Designing a minibinder against an Afifella outer membrane lipoprotein

The target is an outer membrane lipoprotein from Afifella, or possibly one domain of it. Its sequence is: MHTRYITAAVLLSAAFLAGCQTGIGGREISSPVEGRWMSSDRVFVSTFSNGAMTTEDAKTGAQLATGSYNMAGPQTVEISWYSIATKQQRAATCTLAGSSSMTCRQPGASFTLHRV

The site combines strands and loops. The target's strands present nonpolar side chains such as F44, L64, W81 and F111 alongside the charged D57, K87 and R90, while its loops contribute K59 to Q63 and I84 to T86.

The starting binder has 72 residues and three helices: SESESESEEEMRRIIEEIRRNLREALRRRGLGNISEEEEEELLERELRAHMMFGDPDLKEMYKKYLEKLKKQ

Predicted structure:
């Protein structure tokens, strides 16, 4: 049985086409990483706010790291931090997958974060 | 051997710093009165959290530290 249907492409509306406007004037300072993010294994939570990053134990709230982040592209963020335990500088590059997940890679390791 | 003894002492200092940080976090949450047993369980979890948040040097140091404790 063949399905016959007529695609009536109606349309309209060229009413106003300024939709391609990238809002340059009223910019908001938020970035796509702002907020709280939990690791996939639920061990730690990272909070990104105003260029600063903090990471704490998801259960106890004990601080694991403090640091900063910078967007390196529309879906790429670079984070850097001092490990509280070893006092060494660390860094990772994270790639966003949609609005609620990102995977962060560093030499010898990776971890995935989910927005909470 | 002397290098191993120094690395054991370094691991002890790291563990104690993590313990102090954990105690401060617990006090901020009104949980400063937990038992020593509960604190040790949380400390082991905290050590793992530090290792999981991208510090591979700590993971190897802790493995060697535990091996030395088994020989004592």
């Amino acid at each position: 049985m063949h399905t016959r249907y007529i695609t009536a492409a109606v349309l309209l509306s060229a009413a106003f086409l300024a939709g391609c406007q990238t809002g340059i004037g009223g910019r908001e300072i938020s970035s796509p990483v702002e907020g709280r993010w939990m690791s996939s294994d639920r061990v730690f939570v990272s909070t990104f706010s105003n260029g600063a990053m903090t990471t704490e134990d998801a259960k106890t709230g004990a601080q694991l790291a403090t640091g900063s982040y910078n967007m390196a592209g529309p879906q790429t963020v670079e984070i850097s931090w001092y490990s509280i335990a070893t006092k060494q500088q660390r860094a990772a590059t994270c790639t966003l997958a949609g609005s609620s997940s990102m995977t962060c890679r560093q030499p010898g390791a990776s971890f995935t974060l989910h927005r909470v | 051997s002397e290098s191993e003894s120094e690395s054991e002492e370094e691991m002890r200092r790291i563990i104690e710093e993590i313990r102090r940080n954990l105690r401060e976090a617990l006090r901020r949450r009104g949980l400063g009165n937990i038992s020593e047993e509960e604190e040790e369980e949380l400390l082991e979890r905290e050590l793992r959290a530090h290792m999981m948040f991208g510090d591979p040097d700590l993971k190897e140091m802790y493995k060697k530290y535990l091996e030395k404790l088994k020989k004592q």

Every structure and binding effect described here is computed rather than measured. Each mutant is made from, and compared with, the best design so far, which we call the baseline.

We begin with R45L in the binder's second helix, where arginine forms a salt bridge with target D57 and lies against target K59 despite their like charges. The mutant is predicted to underperform the baseline. Leucine only grazes both residues, which suggests that the salt bridge is worth more than any relief from repulsion.

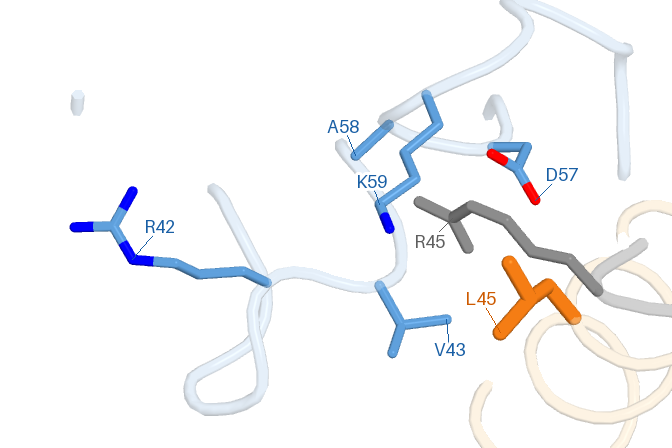
R45L is shown with the old side chain in gray, the new one in orange, and target residues including D57 and K59 in blue. The close-ups each come from a single predicted structure, whose polar contacts are dashed; a bond that most other predictions lack is treated as absent in the text.

D55Q changes a binder loop residue that hydrogen bonds to target S83 and T86, rests against T86, and forms a salt bridge with target R90. Predicted affinity is similar to the baseline's, so the change is not kept. Glutamine retains the hydrogen bonds without the salt bridge. New contacts, from binder I14 to target T86 and binder P56 to target A109, may offset the loss.

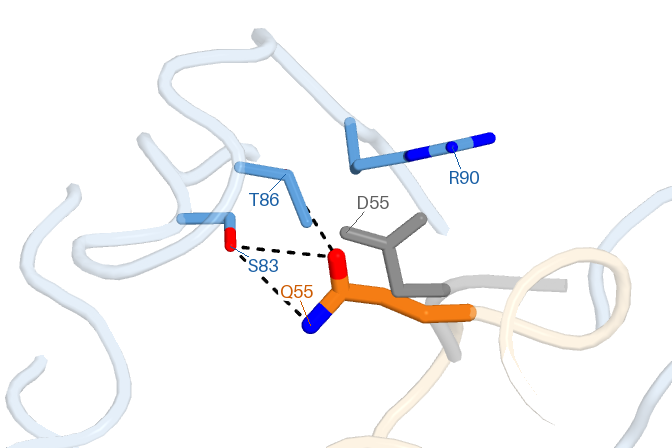
D55Q is shown with target S83, T86 and R90.

R45I replaces the binder arginine paired with target D57 with a branched, nonpolar side chain. This mutant is expected to rank below the baseline. Like leucine, isoleucine hardly reaches target D57 or K59, again pointing to the value of the charge pair.

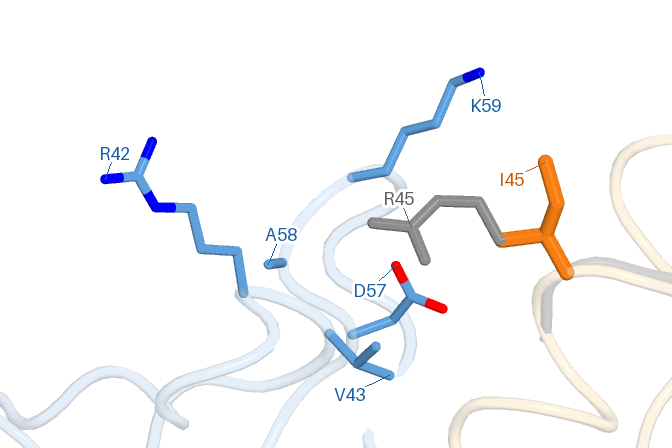
R45I is shown with target residues including D57 and K59.

H50L alters a histidine in the binder's second helix that sits against target L64 and A85. The change confers diminished binding in the prediction. Leucine makes only glancing contact there, and although some contacts appear elsewhere, the salt bridge from binder E17 to target K87 is lost. The flat ring probably fits this spot better.

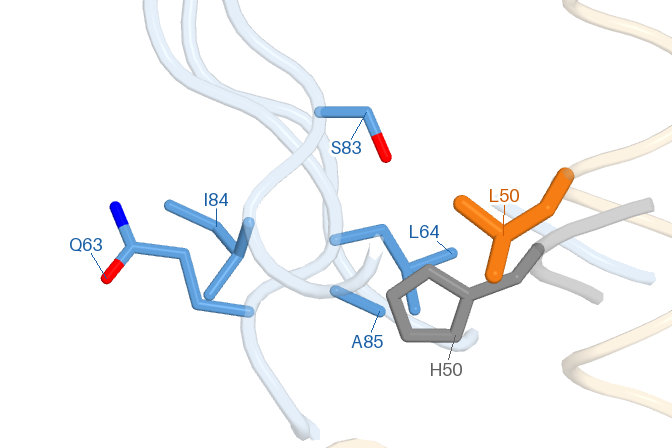
H50L is shown with target residues including L64, S83 and A85.

D55E lengthens by one carbon the binder side chain that engages target S83, T86 and R90. Computed affinity improves, and this mutant becomes the baseline. Glutamate keeps all these interactions, while binder D57 loses its own salt bridge with target R90. The extra reach may allow better geometry, though the contacts alone do not explain the gain.

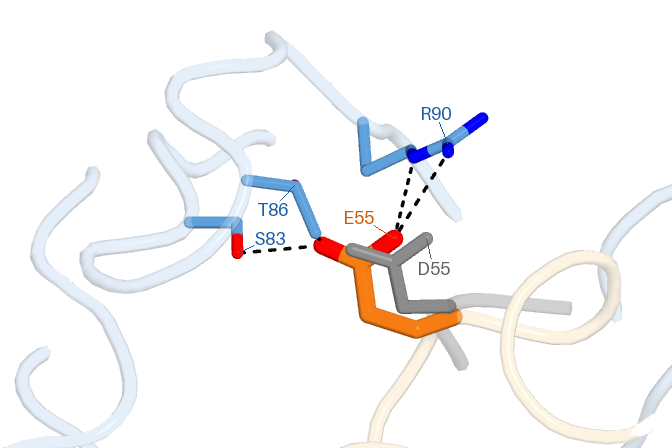
D55E is shown with target S83, T86 and R90.

E46V replaces a glutamate in the binder's second helix that hydrogen bonds to target T60 and lies against target D57. Modelled affinity increases, and the change joins D55E in the baseline. Valine nestles against target D57 and A62. Removing repulsion between two acids probably outweighs the hydrogen bonds lost, both here and between binder N21 and the backbone of target Q63.

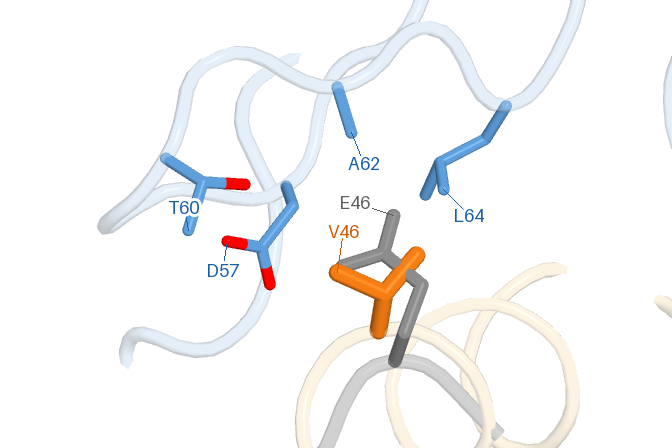
E46V is shown with target D57, T60, A62 and L64.

R29K, in the binder's first helix, changes an arginine that hydrogen bonds to the backbone of target K59 and T60. The mutant is predicted to perform like the baseline, and R29 stays. Lysine simply leans on target T60, so those bonds appear replaceable.

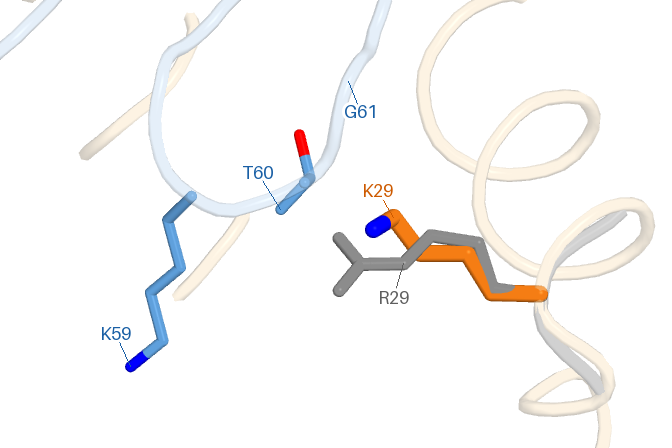
R29K is shown with target K59, T60 and G61.

F53L changes the binder loop residue whose ring sits among target F44, T55, A65, W81 and F111. Predicted affinity is lower than the baseline's. Leucine keeps most of these partners, exchanging target A65 for L64. A broad aromatic ring likely fills this aromatic patch more fully, even when the neighbors are much the same.

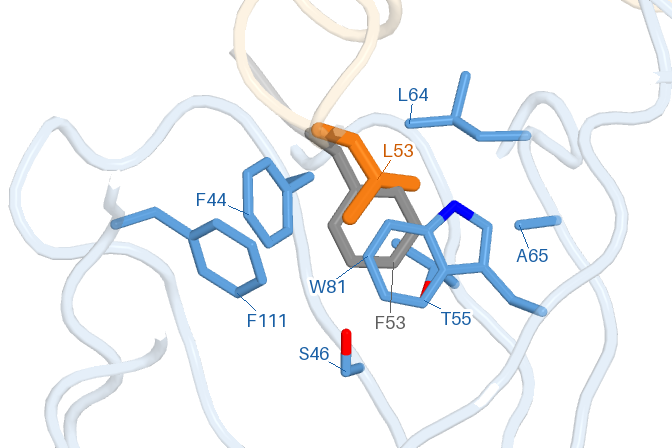
F53L is shown with target residues including F44, L64, A65, W81 and F111.

R28S shortens an arginine in the binder's first helix that only brushes target G61. The mutant is expected to rank far below the baseline. Serine has no stable target contact, and the binder shifts its position: its I14, L22 and A25 lose their packing against target A85, T60 and A62, while its N21 engages target A85 and K87. R28 may support the binding arrangement indirectly, but its own contacts do not show how.

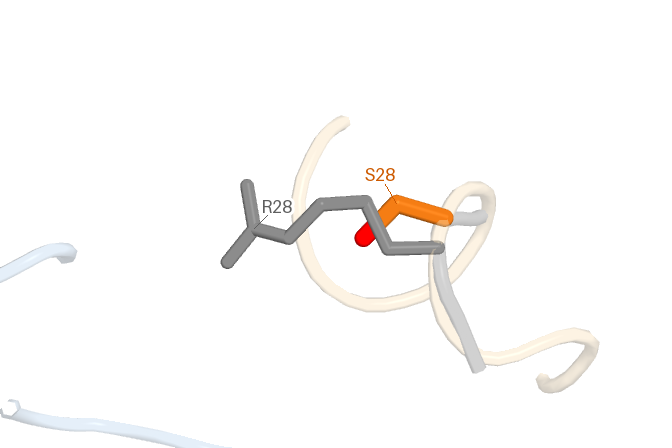
R28S is shown with the old binder laid onto the new pose and no target residue near enough to draw.

E55K reverses the charge of the binder glutamate that bonds with target S83, T86 and R90. The change confers greatly diminished binding in the prediction. Lysine lies against target T86 and Q88, without the former hydrogen bonds or salt bridge, and new backbone bonds from binder F53 and G54 do not make up for it. Losing those polar interactions and placing a positive charge near target R90 probably both contribute.

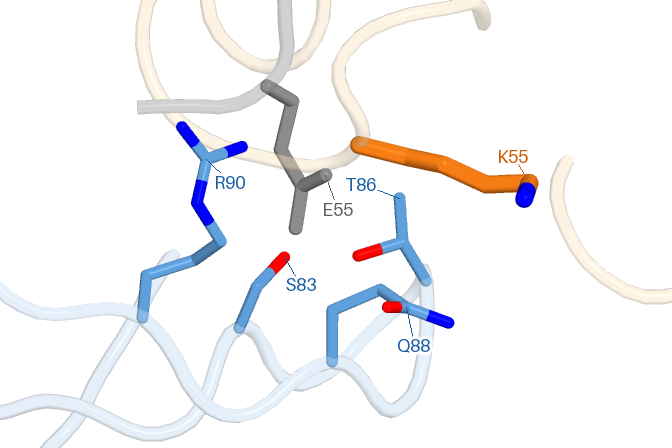
E55K is shown with target S83, T86, Q88 and R90.

R13K exchanges basic residues at a position in the binder's first helix with no lasting target contact. Computed affinity holds steady, and the baseline is unchanged. Lysine also stays clear of the target, which likely explains the tolerance.

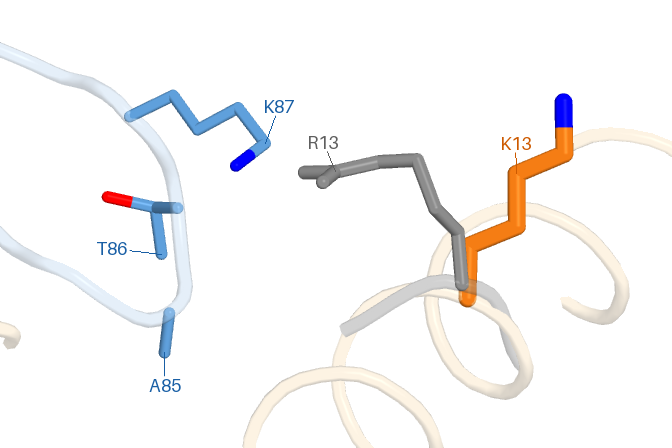
R13K is shown with target A85, T86 and K87.

E55V puts a short, nonpolar side chain where the binder's glutamate meets target S83, T86 and R90. Modelled affinity decreases sharply. Valine scarcely touches these residues, and a restored salt bridge from binder D57 to target R90 does not rescue it. Recall that neutral glutamine keeps the hydrogen bonds and matches aspartate. Together, the mutants suggest that bonding to the target's S83 and T86 is central here.

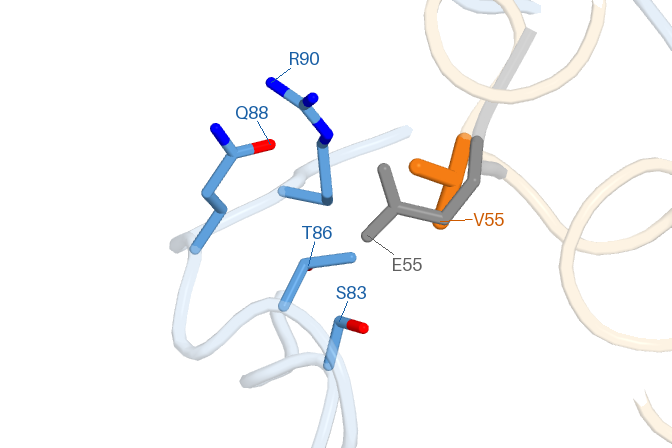
E55V is shown with target S83, T86, Q88 and R90.

N21A trims an asparagine in the binder's first helix that now only skims target A62, Q63 and I84. The mutant is predicted to outperform the baseline and takes its place. Alanine lightly touches target A62 and Q63, and binder E17 gains packing against target K87. Alanine favors helices, and removing a poorly paired amide may also let the surfaces settle together.

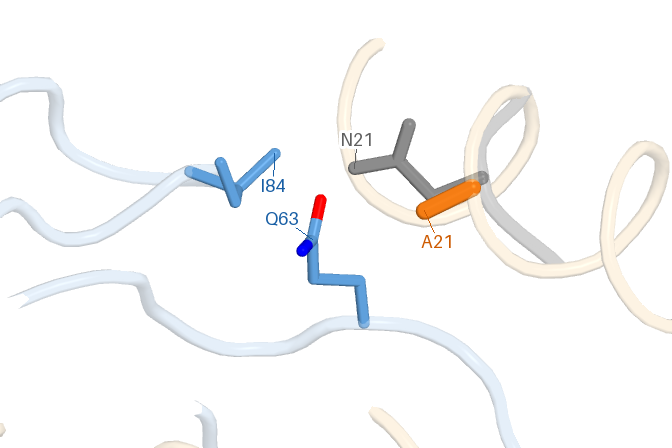
N21A is shown with target Q63 and I84.

D57E lengthens the binder's own D57, a third-helix residue with no persistent target contact in this baseline. Predicted affinity is lower. The glutamate forms a salt bridge with target R90, and binder R28 gains a hydrogen bond to the backbone of target G61, so the contacts do not explain the decline. Competition with binder E55 for the same arginine is one possibility.

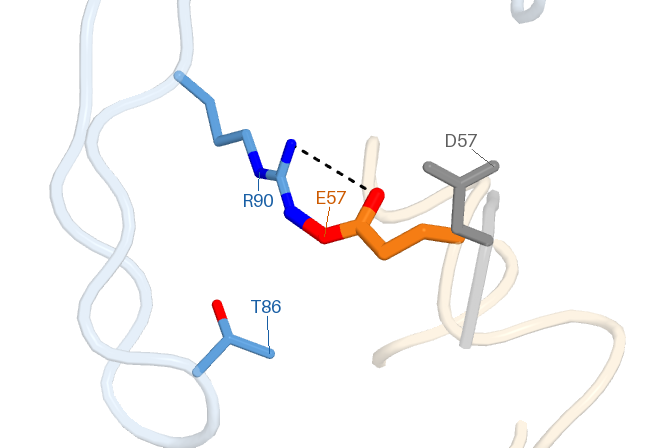
Binder D57E is shown with target T86 and R90.

F53V replaces the binder ring that contacts target F44, T55, A65, W81 and F111. The mutant is expected to rank far below the baseline. Valine reaches target F44, T55 and W81 but loses A65 and F111. The trend from phenylalanine through leucine to valine suggests that the penalty grows as less of the patch is covered.

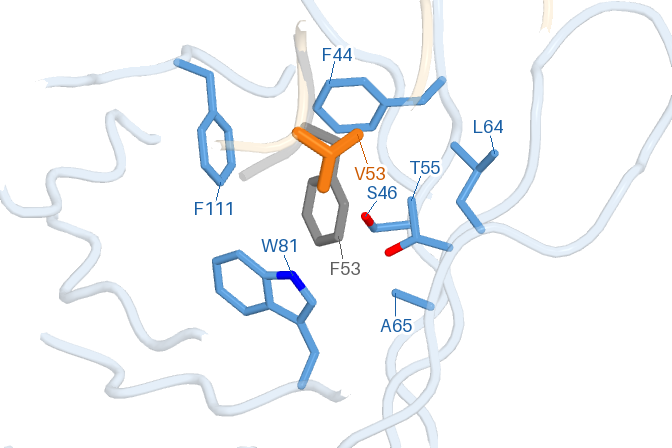
F53V is shown with target residues including F44, T55, A65, W81 and F111.

L69K adds a charge in the binder's third helix, where leucine makes no consistent target contact. The change confers no appreciable difference in predicted binding and is not kept. Lysine finds no partner either, presumably because it lies too far from the interface.

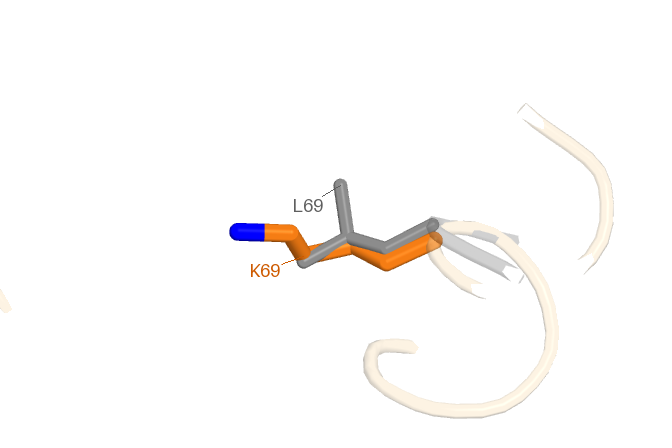
L69K is shown with no target residue near enough to draw.

A25I enlarges an alanine in the binder's first helix that sits against target A62. Computed affinity declines steeply. Isoleucine still contacts A62, but amid other rearrangements binder R29 loses its bond to the backbone of target K59, and binder E17 and E55 lose packing against target K87 and T86. The added bulk probably disturbs a close fit.

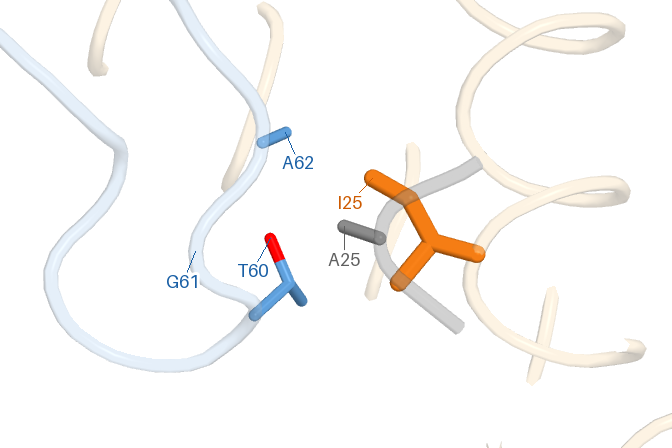
A25I is shown with target T60, G61 and A62.

The best design carries N21A, E46V and D55E. It is predicted to bind far better than the starting binder, and its interface is modelled with confidence. Its sequence is: SESESESEEEMRRIIEEIRRALREALRRRGLGNISEEEEEELLERVLRAHMMFGEPDLKEMYKKYLEKLKKQ

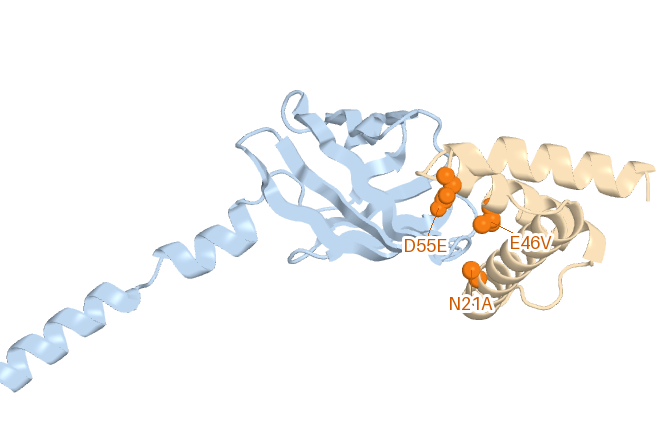
The final complex is shown with the target in pale blue, the binder in pale orange, and side chains that differ from the start as orange spheres.

For this target, the predictions favor two anchors in the binder's loop. Position 53 calls for a large aromatic side chain against target F44, W81 and F111. Position 55 calls for hydrogen bonds to target S83 and T86, and glutamate, which also pairs with target R90, is the best residue tried. In the binder's second helix, the predictions favor arginine at 45 and uncharged valine at 46 beside target D57, with histidine at 50 against target L64 and A85. In its first helix, they favor small alanines at 21 and 25 facing the loop around target A62, and keeping R28, although its role is unclear.

Binder positions 13, 29 and 69 tolerate lysine without predicted gain. The predictions argue against shrinking binder F53, placing a basic or nonpolar residue at 55, making 45 nonpolar, setting an acid at 46, adding bulk at 25, or extending the acid at 57 toward target R90.